Target, a transposase zinc-ribbon domain-containing protein from a Bacteroidota bacterium: MPFKSPKKKTWQIAGRLSHFKNVFPDDEACLSLLSAHKWKAGFVCIKCGGINYCKGKTLLSRRCTKCKTEESATAHTVFHGCKIPLVKAFEIAFMVCNIADISSYEMSRQLDMRHMTCYNFQKKVQACVNGEKRDPVFESLQIEVNKRVQA

Starting design, a 70-residue minibinder: MSDKDLEEFEKFVKEVAQGKIDVDEETIDRGERYYEKAKKTSKDKDAVRSLLFEFYFASGFALRRKRQQQ

The predicted pose of the binder on its target:
């Protein structure tokens, strides 16, 4: 019996995934969250430091009014340039964070996605969660958790 | 005080991250109730959604109780 993982633990995580999907049901919801998170402290242009912006060409992107540089909500995050739908990337990130040692084969099955696609994105998320790579989406959470535990 | 419900939601998320609260279906339901209250009353709707994202990932970090804690 090479694996004896309890079906109950898998079922409990699937239930949480279902609740997560209710809050982030599509790419637009996910993008809206990334936009709000990225600019929580206010807009600052990544190129010139200008603080004023207008709507960019793509959904929830921002264009600096000083230098015209556009920045998407996904830019400079693990979600940037993602070849999979953003909602699926969010679901992988959720499962990697909430299921210890989840296999990419199980994620492939749960999400009806190619195994290597799941594996490649899982590795990116794990690097951030383990502190091996910086990502602004996960970095503040990692720092806060570490502070609370050490106190 | 201005964003009381948002502050309460944030406090709950931090308690989950600290491991003070076991994470199960009830914990998720409680977090969603804090979200709904903050969503209704907070002027900063983007902060409320950002905090919900943080809740789901903080609960994940708390569950893993990570190798980093060991």
């Amino acid at each position: 019996m090479p694996f004896k993982s309890p079906k109950k633990k898998t079922w409990q995580i699937a239930g949480r995934l279902s609740h997560f999907k209710n809050v982030f049901p599509d790419d637009e919801a996910c993008l809206s969250l990334l936009s709000a998170h990225k600019w929580k402290a206010g807009f600052v242009c990544i190129k010139c430091g200008g603080i004023n912006y207008c709507k960019g060409k793509t959904l929830l992107s921002r264009r600096c009014t000083k230098c015209k540089t556009e920045e998407s909500a996904t830019a400079h995050t693990v979600f940037h340039g993602c070849k999979i739908p953003l909602v699926k990337a969010f679901e992988i990130a959720f499962m990697v964070c909430n299921i210890a040692d989840i296999s990419s084969y199980e994620m492939s099955r749960q999400l009806d996605m190619r195994h290597m696609t799941c594996y490649n994105f899982q590795k990116k998320v794990q690097a951030c969660v383990n502190g091996e790579k910086r990502d602004p989406v996960f970095e503040s959470l990692q720092i806060e958790v570490n502070k609370r535990v050490q106190a | 005080m201005s964003d009381k419900d948002l502050e309460e939601f944030e406090k709950f998320v931090k308690e989950v991250a600290q491991g003070k609260i076991d994470v199960d279906e009830e914990t998720i339901d409680r977090g969603e109730r804090y979200y709904e209250k903050a969503k209704k009353t907070s002027k900063d709707k983007d902060a409320v959604r950002s905090l919900l994202f943080e809740f789901y990932f903080a609960s994940g970090f708390a569950l893993r109780r990570k190798r980093q804690q060991q």

The target site is largely helical, with a hydrophobic surface (F20, V23, F24, L33, F90, A93, F94, C97, V129, L141) and charged residues such as R16, K40 and R148. The binder meets it mainly through its third helix. All structures and outcomes here are computed predictions, not laboratory measurements.

## Design 1: positions 57 and 61

Substituting F to M at both positions 57 and 61 appears to boost predicted binding greatly. The pose shifts. Binder M57 keeps the phenylalanine's contacts with target A93, F94 and C97, and trades F138 for F20 and L141. Binder M61 leaves target L141 and V145 and forms a backbone hydrogen bond with C97. Flexible side chains may let the helix settle more closely, though neither substitution is tested alone. This design becomes the incumbent.

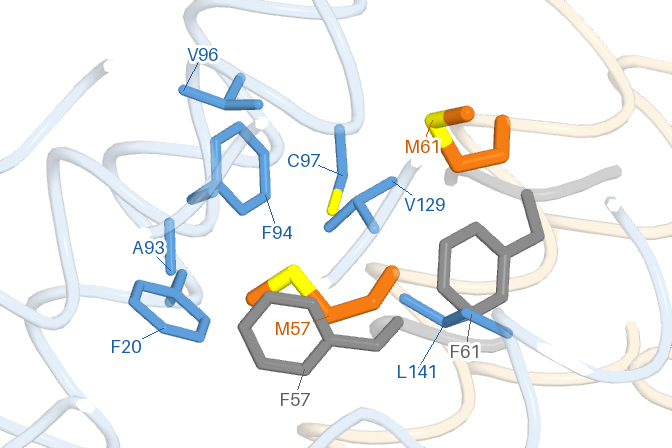
F to M at positions 57 and 61 near target F20, F94, C97 and V129, with old side chains gray, new ones orange and target residues blue. Dashes in these pictures mark polar contacts in a single prediction; the text follows the consensus of the predictions, so the two can differ.

## Design 2: position 57

The variant with M to V at position 57 is judged far worse than the incumbent in predicted binding. Methionine reaches target F20, A93, F94, C97 and L141, whereas valine yields no reliable pose. A short, branched side chain probably cannot fill this pocket.

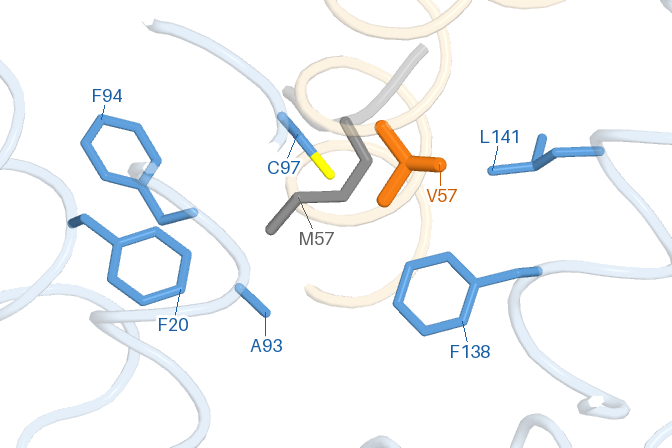
M to V at position 57, with target F20, A93, F94 and C97.

## Design 3: position 18

With Q to N at position 18, modelled binding parallels the incumbent's. Both amides, on the binder's first helix, only graze target E144 and K147, so shortening the side chain likely costs little. The incumbent stays.

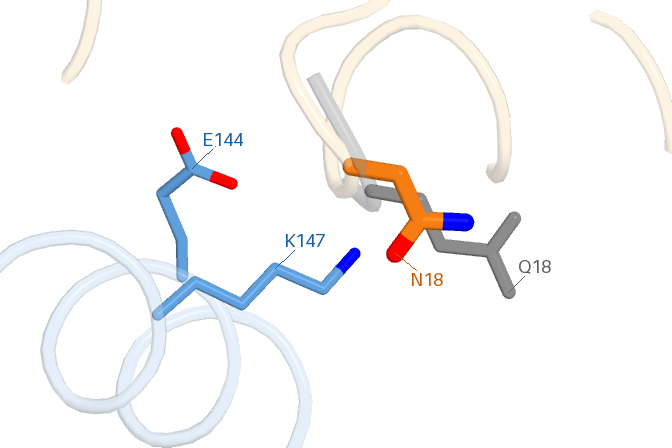
Q to N at position 18, with target E144 and K147.

## Design 4: positions 25 and 65

Combining E to D at position 25 with R to L at position 65 gives inferior predicted binding. Binder D25, on the second helix, keeps the salt bridge to target R16 and adds contact with Q12. Binder L65 still meets target R148, without the like-charge pairing. These changes look harmless, but binder R64 loses contact with target N98, and the cause remains unclear.

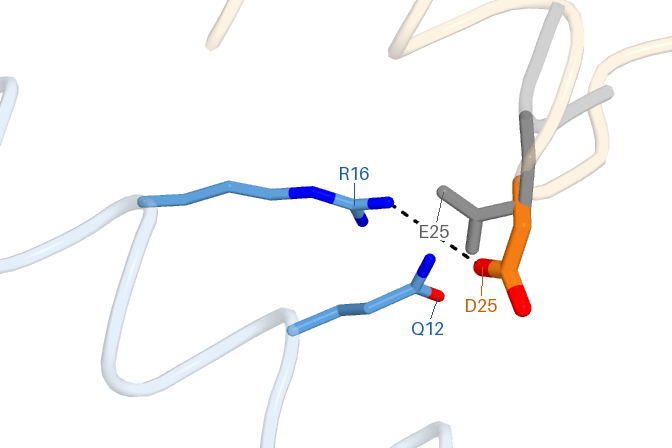
E to D at position 25, with target Q12 and R16.

## Design 5: position 52

Substituting L to Y at position 52 appears to compromise predicted binding severely. Leucine rests on target V23, while tyrosine also reaches F20 and F24. The pose shifts, and binder F53 and Y56 both lose target F20. The larger ring seems to displace its neighbours from the hydrophobic surface.

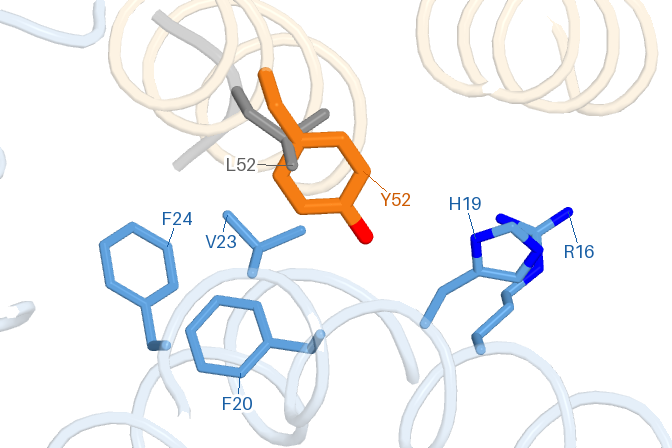
L to Y at position 52, with target F20, V23 and F24.

## Design 6: position 49

The variant with R to Y at position 49 is judged worse in modelled binding. Arginine lies against target V23 and F24, but tyrosine keeps only V23. In this setting, the rigid ring may follow the surface less well than arginine's flexible chain.

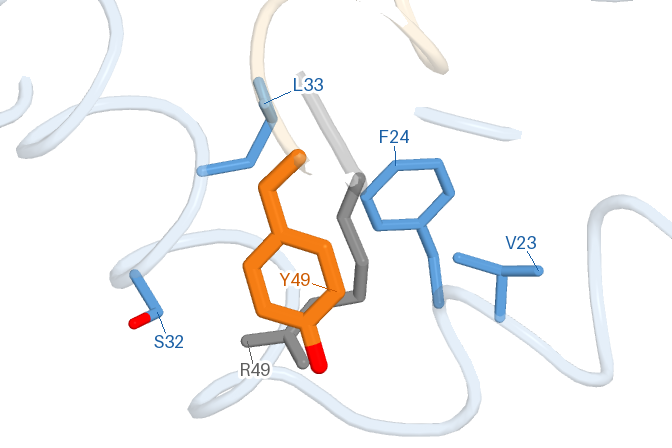
R to Y at position 49, with target V23 and F24.

## Design 7: position 54

With E to D at position 54, predicted binding matches the incumbent's. Glutamate only brushes target H37 and S140, and aspartate is similarly loose, with V137 also nearby. The charge is preserved and little packing seems at stake. The substitution is not kept.

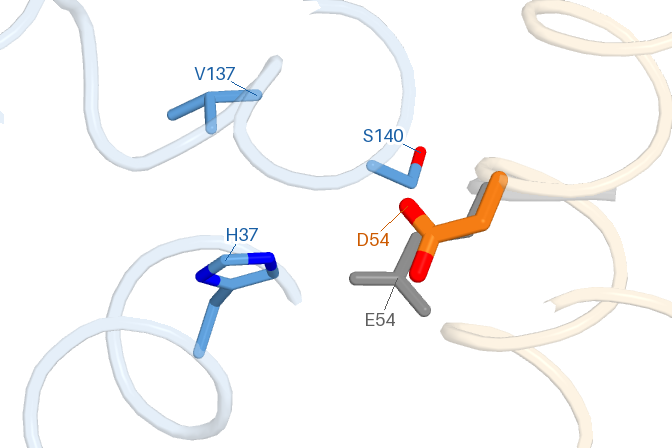
E to D at position 54, with target H37, V137 and S140.

## Design 8: positions 58 and 61

Pairing A to S at position 58 with M to F at position 61 leaves predicted binding indistinguishable from the incumbent's. Serine gives up alanine's faint contact with target L141. Binder F61 retains the backbone hydrogen bond to target C97 and lies against V129, L141 and V145. That bond therefore does not need methionine, hinting that position 57 matters more in design 1. The incumbent stays.

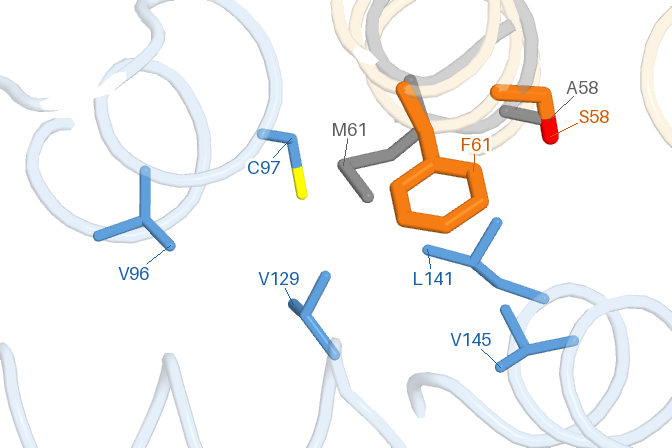
A to S at position 58 and M to F at position 61, with target C97, V129, L141 and V145.

## Design 9: positions 46 and 54

Together, D to A at position 46 and E to W at position 54 appear to weaken predicted binding. Binder A46 loosens the contact with target A36, while W54 settles against target H37. Binder R64 also loses target N98. Either the reduced packing at 46 or the uncharged bulk at 54 could be responsible.

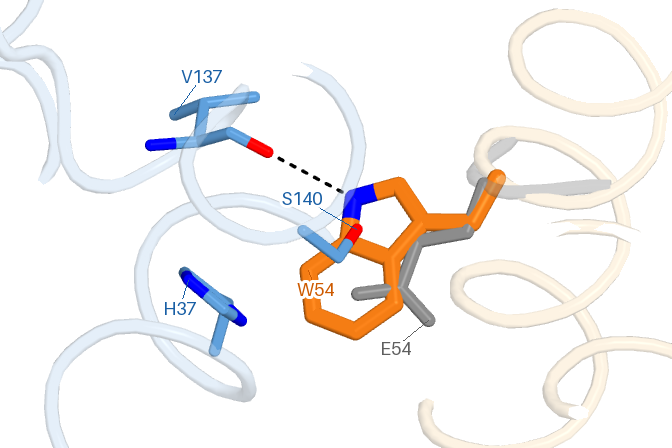
E to W at position 54, with target H37, V137 and S140.

## Design 10: position 58

The variant with A to L at position 58 is judged better in predicted binding. Alanine hardly reaches target L141, whereas leucine sits against both S140 and L141, plausibly filling a gap. Binder E54 gains a hydrogen bond to target S140, but that bond also appears in the neutral designs 3 and 8, so packing is the likelier explanation. This becomes the incumbent.

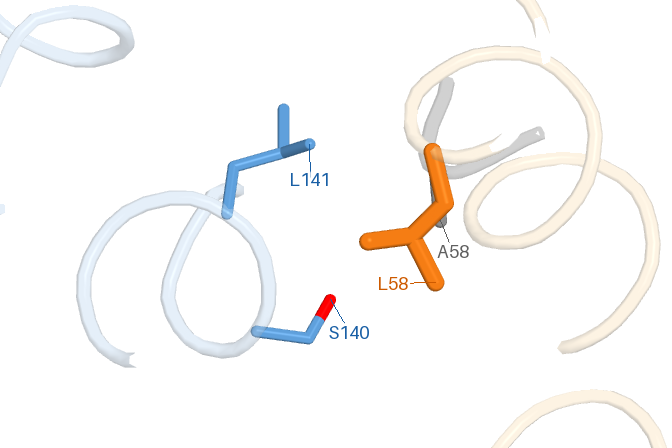
A to L at position 58, with target S140 and L141.

## Design 11: position 52

With L to M at position 52, modelled binding falls short of the incumbent's. Both residues contact target V23. Binder R49 trades hydrogen bonds with target S32 and the A29 backbone for one with the V23 backbone. Leucine's shape may hold this region in a better arrangement, though its own contacts do not show why.

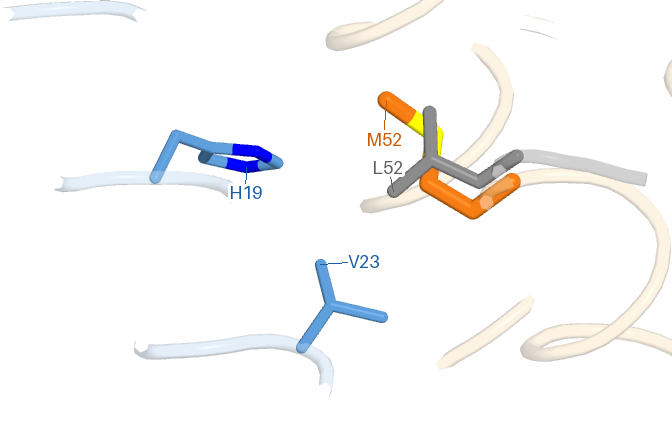
L to M at position 52, with target H19 and V23.

## Design 12: positions 52 and 67

Combining L to V at position 52 with R to Y at position 67 gives inferior predicted binding. Binder Y67 replaces a like-charge approach to target K9 with packing, and V52 still touches target V23. However, binder Y35 loses target H19, and binder R49 loses target V23 and S32. The smaller valine may support its neighbours poorly, but the substitutions cannot be separated.

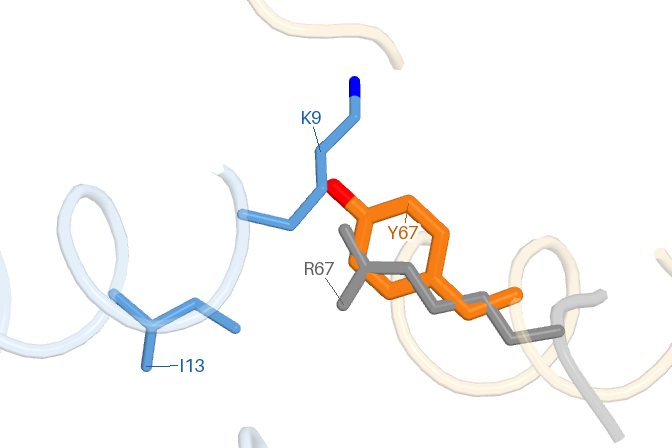
R to Y at position 67, with target K9 and I13.

## Design 13: position 64

Substituting R to I at position 64 appears to boost predicted binding. Arginine hydrogen-bonds to the target V96 backbone and lies against I99 and A100. Isoleucine gives up that bond, keeps the packing and adds target N98. A compact hydrophobic side chain seems to suit this mostly nonpolar stretch. This design becomes the incumbent.

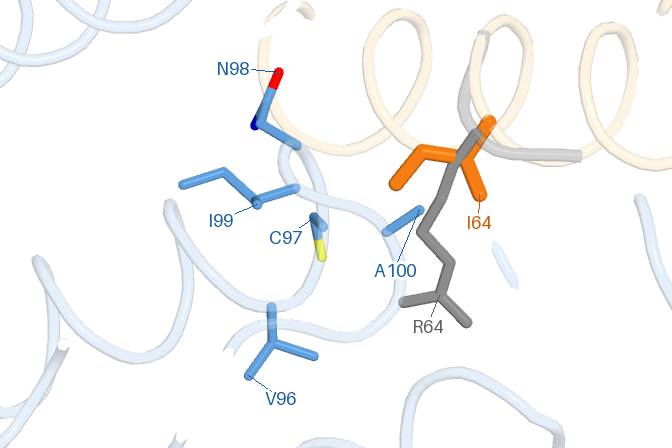
R to I at position 64, with target V96, N98, I99 and A100.

## Design 14: position 49

Tried on the current incumbent, R to Y at position 49 is judged equivalent in predicted binding. Binder positions 49 and 46 both lose hydrogen bonds to target S32, but tyrosine now holds both V23 and F24. Retaining target F24 may explain the difference from design 6. Arginine stays.

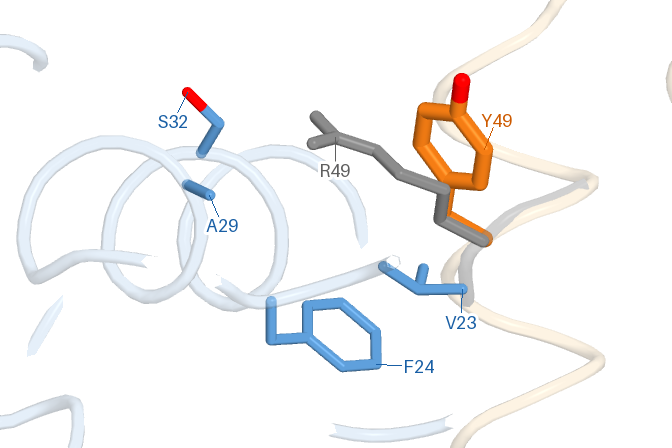
R to Y at position 49, with target V23, F24 and S32.

## Design 15: position 18

With Q to L at position 18, modelled binding parallels the incumbent's. Glutamine has a backbone hydrogen bond with target K147, which leucine merely grazes. As in design 3, this position seems to contribute little, and glutamine stays.

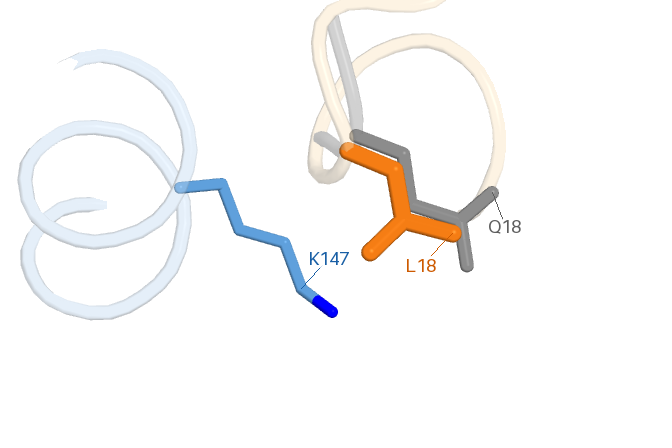
Q to L at position 18, with target K147.

## Design 16: positions 53 and 56

Pairing F to I at position 53 with Y to I at position 56 gives far inferior predicted binding. Binder F53 spans target F20, F24, L33, F90 and V137. Binder Y56 lies against target R16, F20 and F94 and hydrogen-bonds to H19. With both rings gone, no dependable pose emerges. Isoleucine probably cannot cover this aromatic surface, though each position's share is unknown.

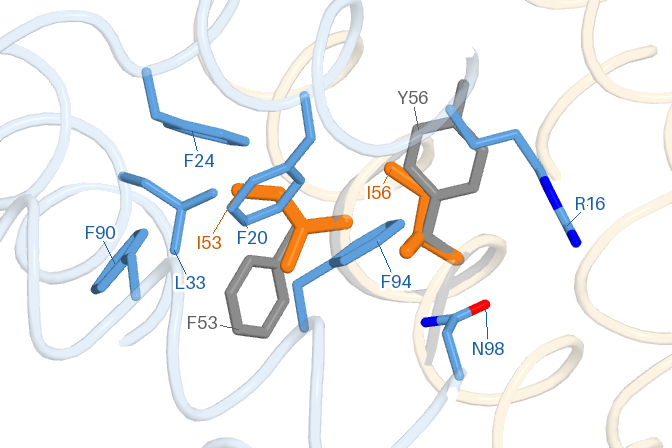
F to I at position 53 and Y to I at position 56, laid onto the incumbent's pose, with target R16, F20, F24, F90 and F94.

## The final design

Design 13 is the best overall, with a confidently modelled interface and far better predicted binding than the start. It carries F to M at positions 57 and 61, A to L at position 58 and R to I at position 64.

Final sequence: MSDKDLEEFEKFVKEVAQGKIDVDEETIDRGERYYEKAKKTSKDKDAVRSLLFEFYMLSGMALIRKRQQQ

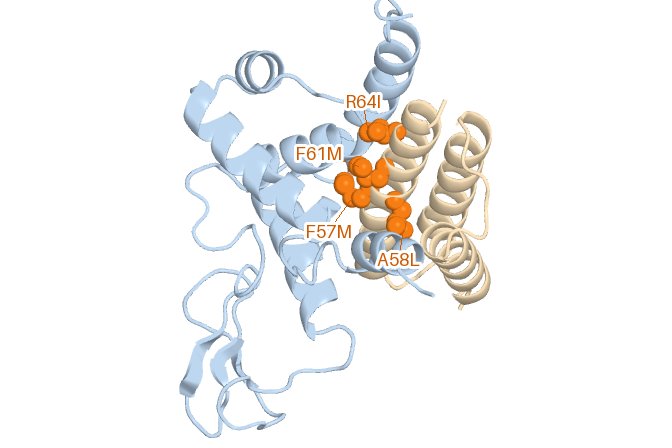
The final complex, with the target pale blue, the binder pale orange and side chains that differ from the start as orange spheres.

## What the target wants

The predictions favor a hydrophobic face on the binder's third helix. Its centre is the aromatic pair F53 and Y56, around target F20, and a long, flexible M57 against target A93, F94 and C97. Leucine is preferred at binder position 52, beside target V23, and at 58, against target S140 and L141. Binder position 61 appears to accept methionine or phenylalanine, while 64 prefers isoleucine to arginine against target N98 to A100.

At the rim, binder position 18 is tolerant, 54 accepts either acid, and 49 fares best when it covers both target V23 and F24. The predictions disfavor valine at binder position 57, replacing both central rings with isoleucine, and exchanging L52, especially for a bulky tyrosine.